# A helical minibinder against an NrdH-like glutaredoxin

The starting design was a 70-residue minibinder that laid two helices against its target, an NrdH-like glutaredoxin from an unclassified Caudoviricetes virus.

Target sequence: MGNTTLLSQPGCGSCVFVKRAFSEKNVPLEVVNIRVDAEAFGWMQERELKSTPVLIYEDGTFTQNTEEMYQYAEANKQ

Starting binder: GDDDDDDDLARKAIKDLKALAEKFVNKDGGDDDDDDKTKAKTKAIAKEFAPDIAKETGNKNVEKLIDEIF

Here is the predicted structure of the unmutated complex.
């Protein structure tokens, strides 16, 4: 139930960092590649977001702050 | 050339990780006094992600590119 979504793309080094942080801490994460998922790309365009990573929380709010994403994973590690 | 698109993606990912790792290392203090240690720490962090970058970009020479960039 507590799943977050990471908008990612190839060549995004910060995305690689976040993915590893969630995986190592066993925090659920759905990863979406915006280069192949038009819905995710459109979601970013609607909000004028220009870079990945974007972490979208369950309530639909989001952050682009990589340190915040790391702290979220740390706070929820299992 | 067009043939080096995979290298460009890997280089971008490496530079992103370098900047990110530098932020984390610099938060520990010791900015100017430990520049060589900072470079070694950030390079080590980037090398830990080399397999992940290789998988995402399709580039098998990520560690070589890390050595070139750092």
């Amino acid at each position: 139930m507590g799943n977050t979504t990471l908008l990612s793309q190839p060549g995004c080094g910060s995305c690689v960092f976040v993915k590893r942080a969630f995986s190592e801490k066993n925090v659920p994460l759905e990863v979406v590649n915006i280069r192949v998922d038009a819905e995710a790309f459109g979601w970013m365009q609607e909000r004028e977001l220009k870079s990945t990573p974007v972490l979208i929380y369950e309530d639909g709010t989001f952050t682009q702050n990589t340190e915040e994403m790391y702290q979220y994973a740390e706070a929820n590690k299992q | 050339g067009d043939d080096d698109d995979d290298d460009d993606l890997a280089r971008k990912a490496i530079k992103d990780l370098k900047a990110l790792a530098e932020k984390f290392v610099n938060k520990d203090g010791g900015d100017d006094d430990d520049d060589d240690k900072t470079k070694a720490k950030t390079k080590a962090i980037a090398k830990e992600f080399a397999p992940d970058i290789a998988k995402e970009t399709g580039n098998k020479n990520v560690e070589k590119l890390i050595d070139e960039i750092f």

All structures here were computed, and every change in binding reflects a prediction about the interface rather than a measurement.

The binder's first helix began against a target loop, with Leu9, Lys12 and Ala13 gathered around the target's Gly11. Binder Asp16 hydrogen-bonded to the backbone of target Gly13. Farther along, the binder's Leu17, Leu20 and Phe24 met target Phe17, and its Lys27 formed a salt bridge with target Glu67. On the second helix, binder Phe49 covered the target's Val16, Phe17 and Arg20, while binder Asp52 and Glu56 paired with target Arg20 and Lys19, respectively.

## The core around the target's Val16 and Phe17

Trial 1 made the mutant L20E/D33L/E56N, and predicted target binding diminished. Binder Leu20 had rested on the target's Phe17 and Thr66. Glutamate kept that packing, reached target Ser14, and hydrogen-bonded to the hydroxyls of target Thr66 and Tyr70. On the second helix, Asn56 gave up the salt bridge to target Lys19 and only grazed the surface. Binder position 33, in a loop, made no lasting contact either way. The lost charge pair may have outweighed the new bonds, but the starting design stayed in place with no single replacement clearly to blame.

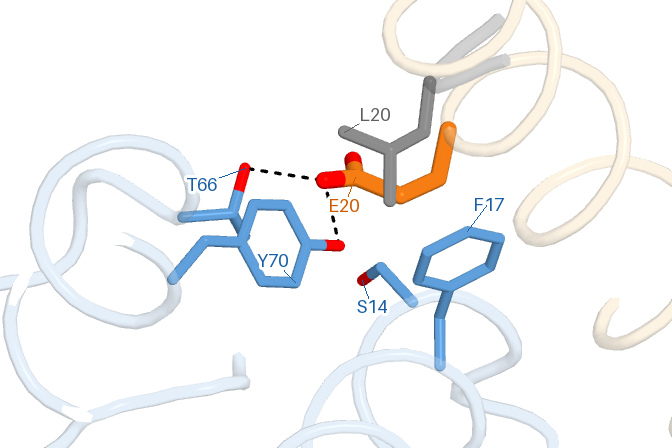
L20E beside target Ser14, Phe17, Thr66 and Tyr70, with the old side chain in gray, the new one in orange and target residues in blue. Only one of the repeated predictions is pictured each time, with dashes for its possible hydrogen bonds; the description keeps to bonds found in a majority of the models.

The takeaway from trial 2, L17I/L20E/E56N, was that predicted binding improved. Binder Ile17 stayed on target Gly13 but exchanged leucine's contact with target Phe17 for one with Val16. Binder Glu20 again bonded to the target's Thr66 and Tyr70. This time binder Asn56 settled against target Pro10 and Val16 and hydrogen-bonded to the backbone of Gln9 and Gly11.

Since trials 1 and 2 shared two replacements, the difference lay in gaining Ile17, omitting Leu33, or both. Isoleucine branches close to the backbone and may have seated the helices differently. This variant became the best design so far.

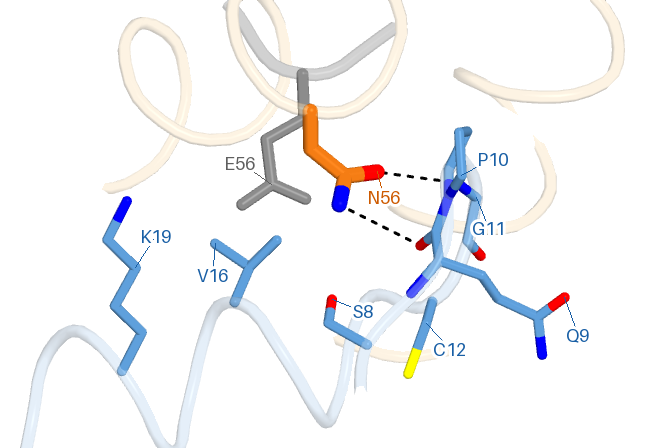
E56N beside the target's Gln9, Pro10, Gly11, Val16 and Lys19.

Think of trial 3, E22I/T42A/F49L, as a predicted upgrade to binding. Binder positions 22 and 42 had no steady hold on the target before or after. Leu49 kept phenylalanine's contacts with target Val16 and Arg20 but let go of Phe17, and a few contacts elsewhere also disappeared. A smaller hydrophobic side chain may have fitted more comfortably, although the contacts alone did not explain the gain. All three replacements were carried forward.

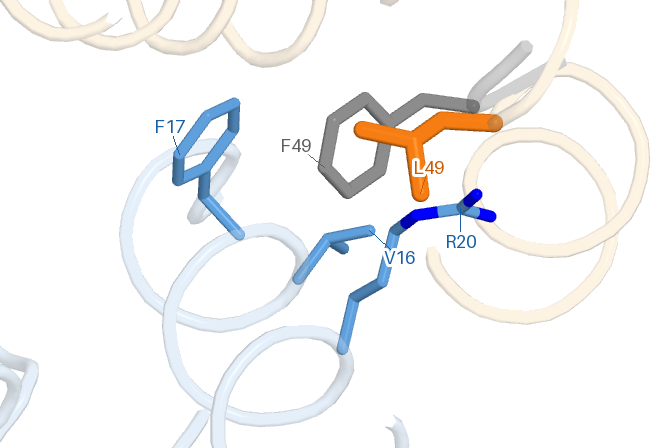
F49L beside the target's Val16, Phe17 and Arg20.

## The glycine loop and neighboring polar groups

In trial 4, D16Q/K23E/N56S was built from the best design so far and was predicted to be the weaker binder. Binder Gln16 kept aspartate's bond to the backbone of target Gly13 and added one to Ser14. Binder Lys23 had been paired with target Glu67, so glutamate there put two negative charges close together. The shorter Ser56 still bonded to target Gly11 but lost Gln9, Pro10 and Val16. Charge repulsion was a plausible cause, though it was not tested alone.

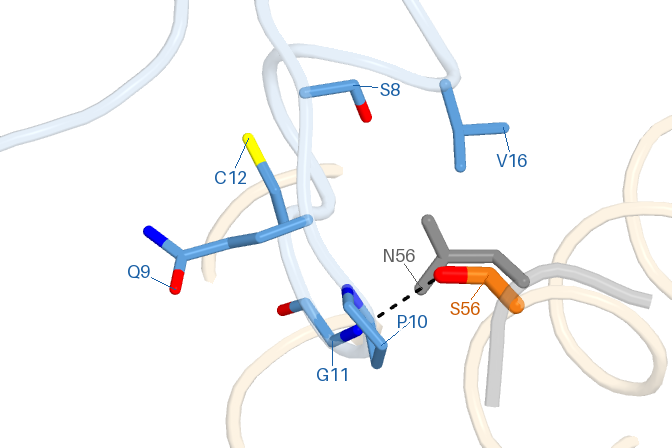
N56S beside the target's Gln9, Pro10, Gly11 and Val16.

The A13H/I17N/E20K variant of trial 5 was predicted to bind far worse. It had no reliable placement on the target, so only the old contacts could guide interpretation. Binder Ala13 had lain against target Gly11, Ile17 against Gly13 and Val16, and Glu20 had bonded to Tyr70. Histidine probably crowded a close approach, asparagine made a hydrophobic contact polar, and lysine could not accept a hydrogen bond as the carboxylate had.

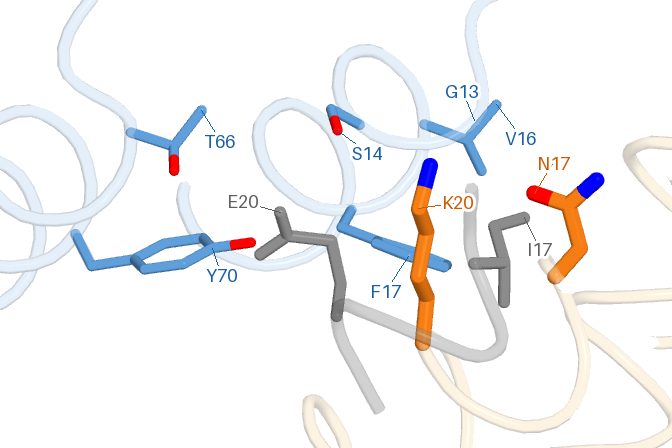
E20K and I17N with the target's Gly13, Ser14, Val16, Phe17 and Tyr70.

Trial 6, L9F/I17V/E48D, left the binder with much weaker expected binding. Binder Phe9 kept leucine's contacts with target Pro10 and Gly11 and reached Arg35. Val17 touched target Phe17 in place of Val16, while binder Asp48 preserved the salt bridge to target Arg20. Elsewhere, binder Asn56 lost its hold on target Pro10 and Gly11, but other contacts appeared. Shortening Ile17 may have loosened the core, yet these modest shifts did not account for so large a drop.

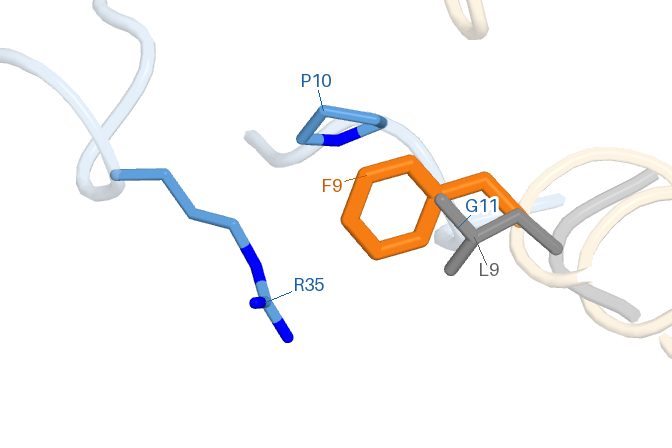
L9F beside the target's Pro10, Gly11 and Arg35.

Trial 7 made the mutant L9K/K27R/L49I, and predicted binding fell sharply. Lysine at binder position 9 abandoned leucine's packing on target Pro10 and Gly11. Arg27 lay against target Tyr70 instead of pairing with Glu67, so keeping the positive charge did not keep the salt bridge. Ile49 traded target Arg20 for Phe17. The binder's Lys12, Ala13 and Asp16 also lost contacts with target Gly11 and Gly13, suggesting that the first helix had loosened from the loop.

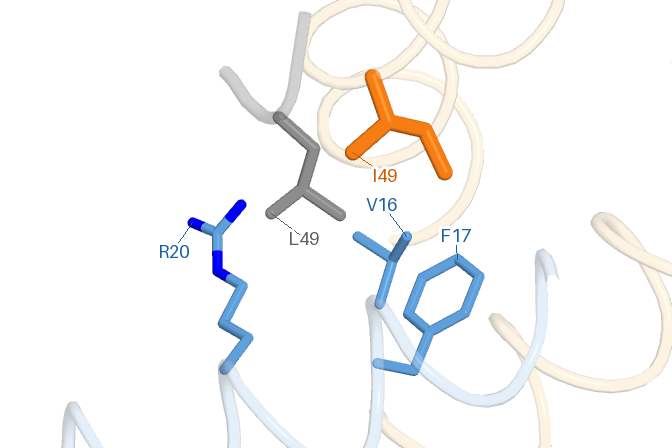
L49I beside the target's Val16, Phe17 and Arg20.

For trial 8, L9V/A13I/D16S, the takeaway was that predicted binding deteriorated badly, with no trustworthy pose. All three binder positions had faced the target's stretch from Pro10 to Gly13. Glycine has no side chain, so a partner can come right up to its backbone. Isoleucine may have been too bulky for that approach, while valine and serine may have been too short to replace leucine's packing and aspartate's hydrogen bond.

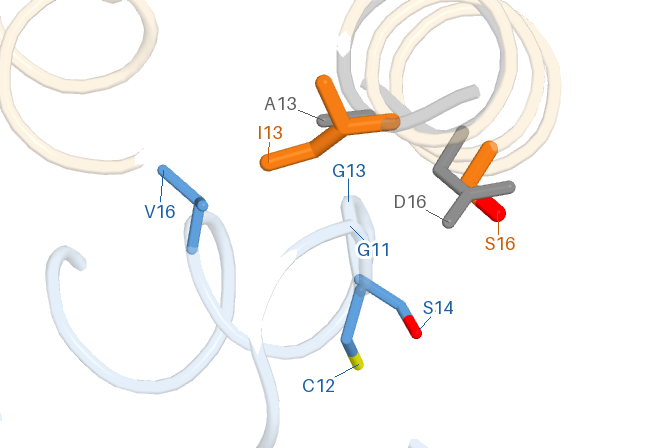
A13I and D16S beside the target's Gly11, Cys12, Gly13 and Ser14.

## Side-chain size across the two helices

Think of trial 9, D2S/I17F/N56D, as a downgrade to predicted binding. Binder position 2 stayed clear of the target. Phenylalanine at binder position 17 kept isoleucine's contacts and added the target's Phe17, and binder Glu20 gained contacts with target Thr66 and Tyr70. Binder Asp56 held on to target Gly11 and Val16 but lost Gln9 and Pro10, perhaps because it lacked asparagine's hydrogen-donating amide. Extra contact in the core was therefore no guarantee of a better design.

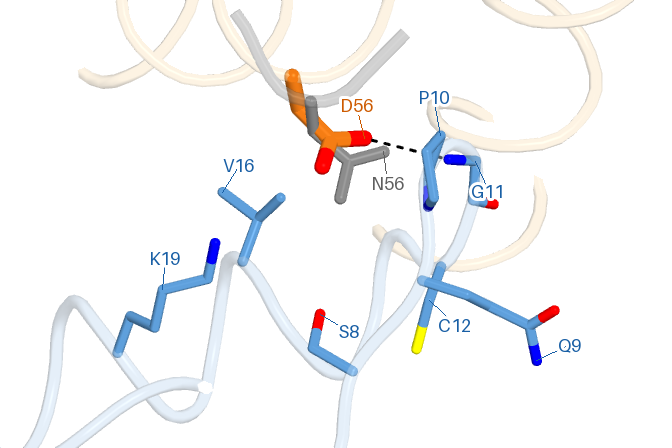
N56D beside the target's Gln9, Pro10, Gly11, Val16 and Lys19.

Built from the best design so far, the K12R/E20G/L49F variant of trial 10 was predicted to be much the weaker binder and could not be placed with confidence. Binder Lys12 had bonded to the backbone of target Gly11, which arginine might not reproduce. Glycine removed the side chain that had met target Ser14, Phe17 and Tyr70, and it also tends to destabilize helices. Phe49 put a ring back where leucine had met target Val16 and Arg20.

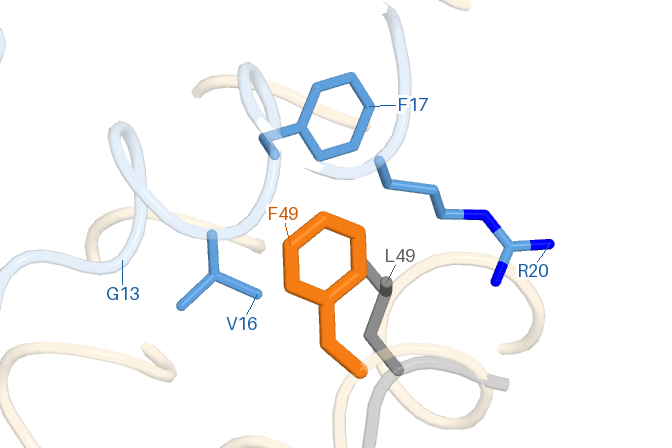
L49F, with the variant laid onto the earlier design's pose, beside the target's Gly13, Val16, Phe17 and Arg20.

The A21W/D52F/N56W variant of trial 11 bound far worse in the prediction, again without a dependable pose. Binder Ala21 had sat against target Phe17, Asp52 had only brushed Val16, and Asn56 had bonded to the loop backbone. Three large aromatic side chains probably demanded more room than this surface offered.

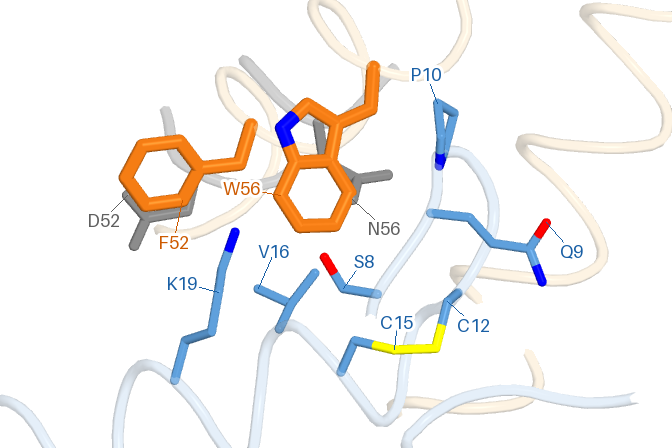
N56W and D52F with the target's Gln9, Pro10, Val16 and Lys19.

## The periphery and the center of the interface

Trial 12, D32G/T38I/N59S, left the binder with tighter expected binding. None of these binder positions, two in loops and one on the second helix, steadily touched the target before or after. Binder Lys12 gained packing on target Gly11, while Asn56 lost its backbone bonds and its contact with target Pro10, so those were apparently dispensable. The contacts did not explain the improvement, which may have come through the binder's own fold. This became the best design so far.

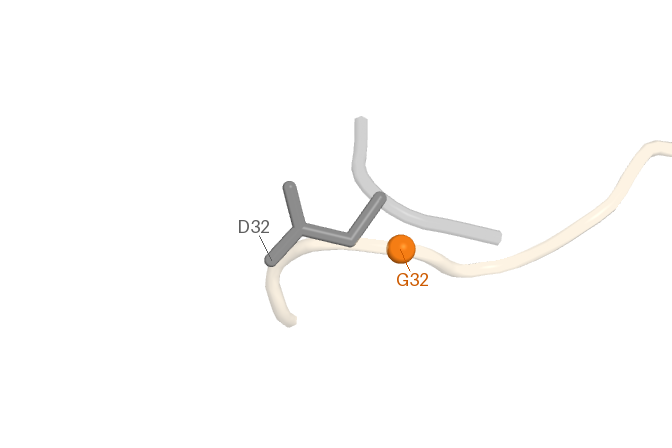
D32G, with no target residue close enough to be drawn.

Trial 13 made the mutant K27R/L49I/N56V; predicted binding was greatly diminished, and the pose shifted. Binder Arg27 left target Glu67 for Glu24 and Tyr70, coming close to the like charge of target Lys25. Binder Leu49 had by now covered target Val16, Phe17 and Arg20, whereas isoleucine only skimmed Val16 and the loop. Val56, like asparagine, made little contact. Binder Leu9 and Lys12 lost target Gly11. As in trial 7, K27R and L49I together accompanied a loosened loop contact, but their effects could not be separated.

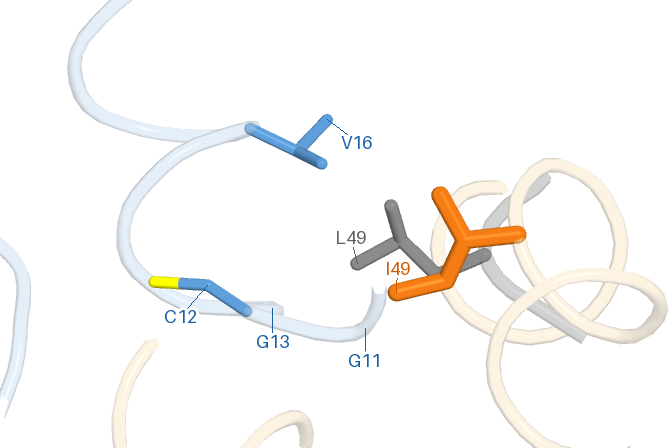
L49I, with the old binder laid onto the new pose, beside the target's Gly11, Cys12, Gly13 and Val16.

The takeaway from trial 14, I17L/E20L/L49F, was a steep deterioration in predicted binding, with no credible placement. These replacements restored three starting residues at the binder positions facing target Gly13, Val16 and Phe17. Leucine at position 20 also could not hydrogen-bond to target Tyr70. Residues that had supported a pose in the starting design apparently no longer did so in this altered background.

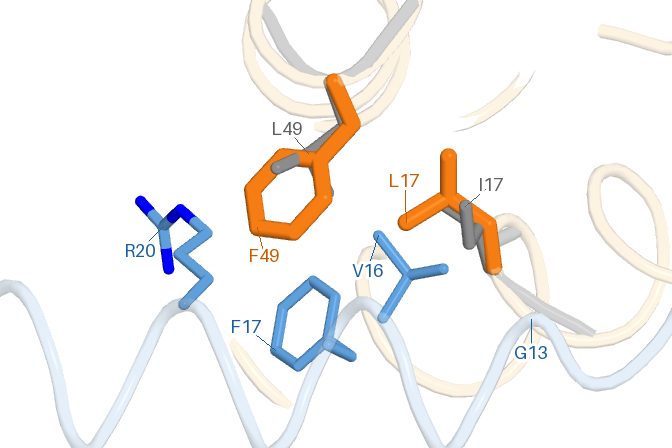
L49F and I17L, with the variant laid onto the earlier design's pose, beside the target's Gly13, Val16, Phe17 and Arg20.

Think of trial 15, K27D/I45V/L49A, as a major downgrade to predicted binding. Binder Asp27 lost lysine's salt bridge to target Glu67. Binder Ile45 and Leu49 had both covered target Phe17 and Arg20, but the binder now adopted a different pose, with Val45 on target Pro10 and Ala49 on Gly11. Trimming both hydrophobic side chains while reversing a charge probably left too little to hold the original arrangement.

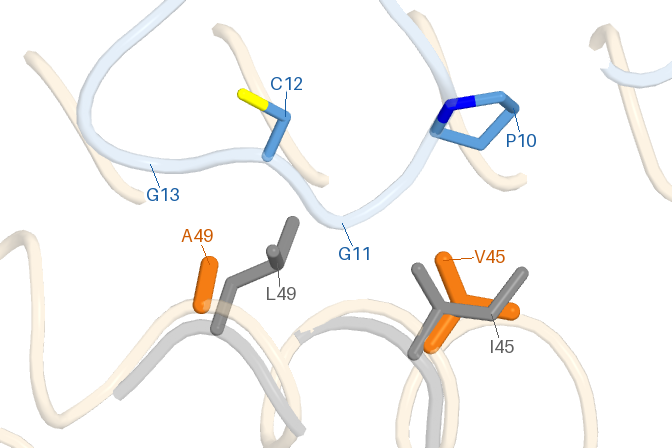
L49A and I45V, with the old binder laid onto the new pose, beside the target's Pro10, Gly11, Cys12 and Gly13.

In trial 16, I17L/L49F/N56E was built from the best design so far and was predicted to be a far weaker binder. Binder Leu17 exchanged target Val16 for Phe17, Phe49 touched the same residues as leucine had, and Glu56 recovered the salt bridge to target Lys19. Binder Leu9 lost target Gly11, and Ile45 lost Arg20. The restored charge pair did not compensate, suggesting that the fit of the core mattered more.

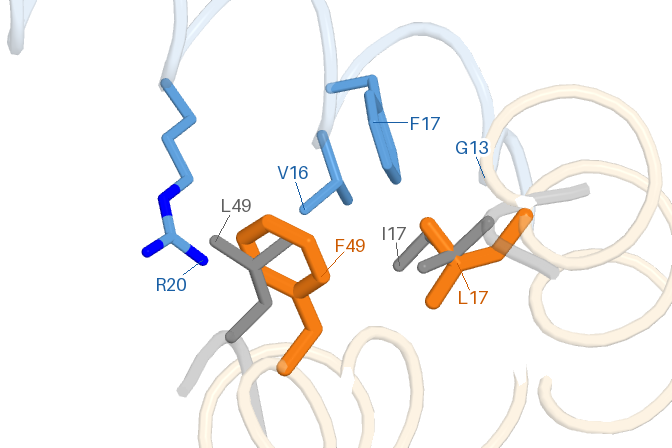
L49F and I17L beside the target's Gly13, Val16, Phe17 and Arg20.

## What this target wants from a binder

The best design overall came from trial 12 and carried L17I/L20E/E22I/D32G/T38I/T42A/F49L/E56N/N59S. Its interface was confidently modelled, and its predicted binding was far better than that of the starting design.

Final binder: GDDDDDDDLARKAIKDIKAEAIKFVNKDGGDGDDDDKIKAKAKAIAKELAPDIAKNTGSKNVEKLIDEIF

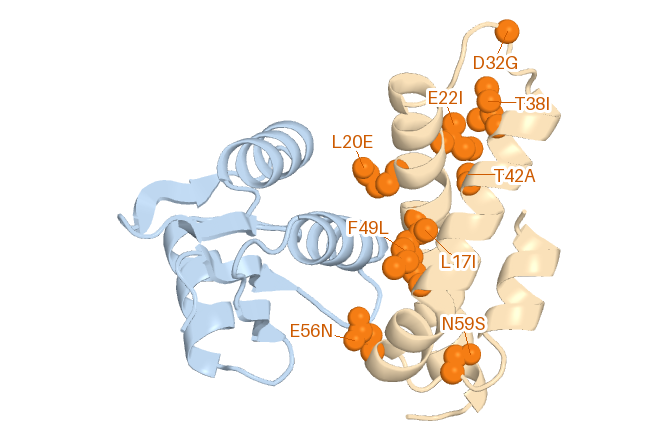
The whole final complex, with the target in pale blue, the binder in pale orange and side chains that differ from the start as orange spheres.

The predictions favored a close approach to the target's Gly11 and Gly13, with hydrophobic Leu9, small Ala13, and backbone hydrogen bonds from Lys12 and Asp16 on the binder. Over target Val16, Phe17 and Arg20, they favored the binder's medium-sized aliphatic Ile17, Ile45 and Leu49, with Ala21 and Phe24 completing the cover of Phe17. Around that core, binder Glu20 supplied a hydrogen-bond acceptor for target Tyr70, Lys27 a positive charge for Glu67, and Glu48 a negative charge for Arg20.

The predictions went against variants with bulk at binder positions 13 or 21, aromatic rings at 17 or 49, a smaller or β-branched residue at 49, acids at 23 or 27, or the loss of Glu20. Because every trial combined replacements, these preferences describe combinations, and the effect of any one residue remains an inference.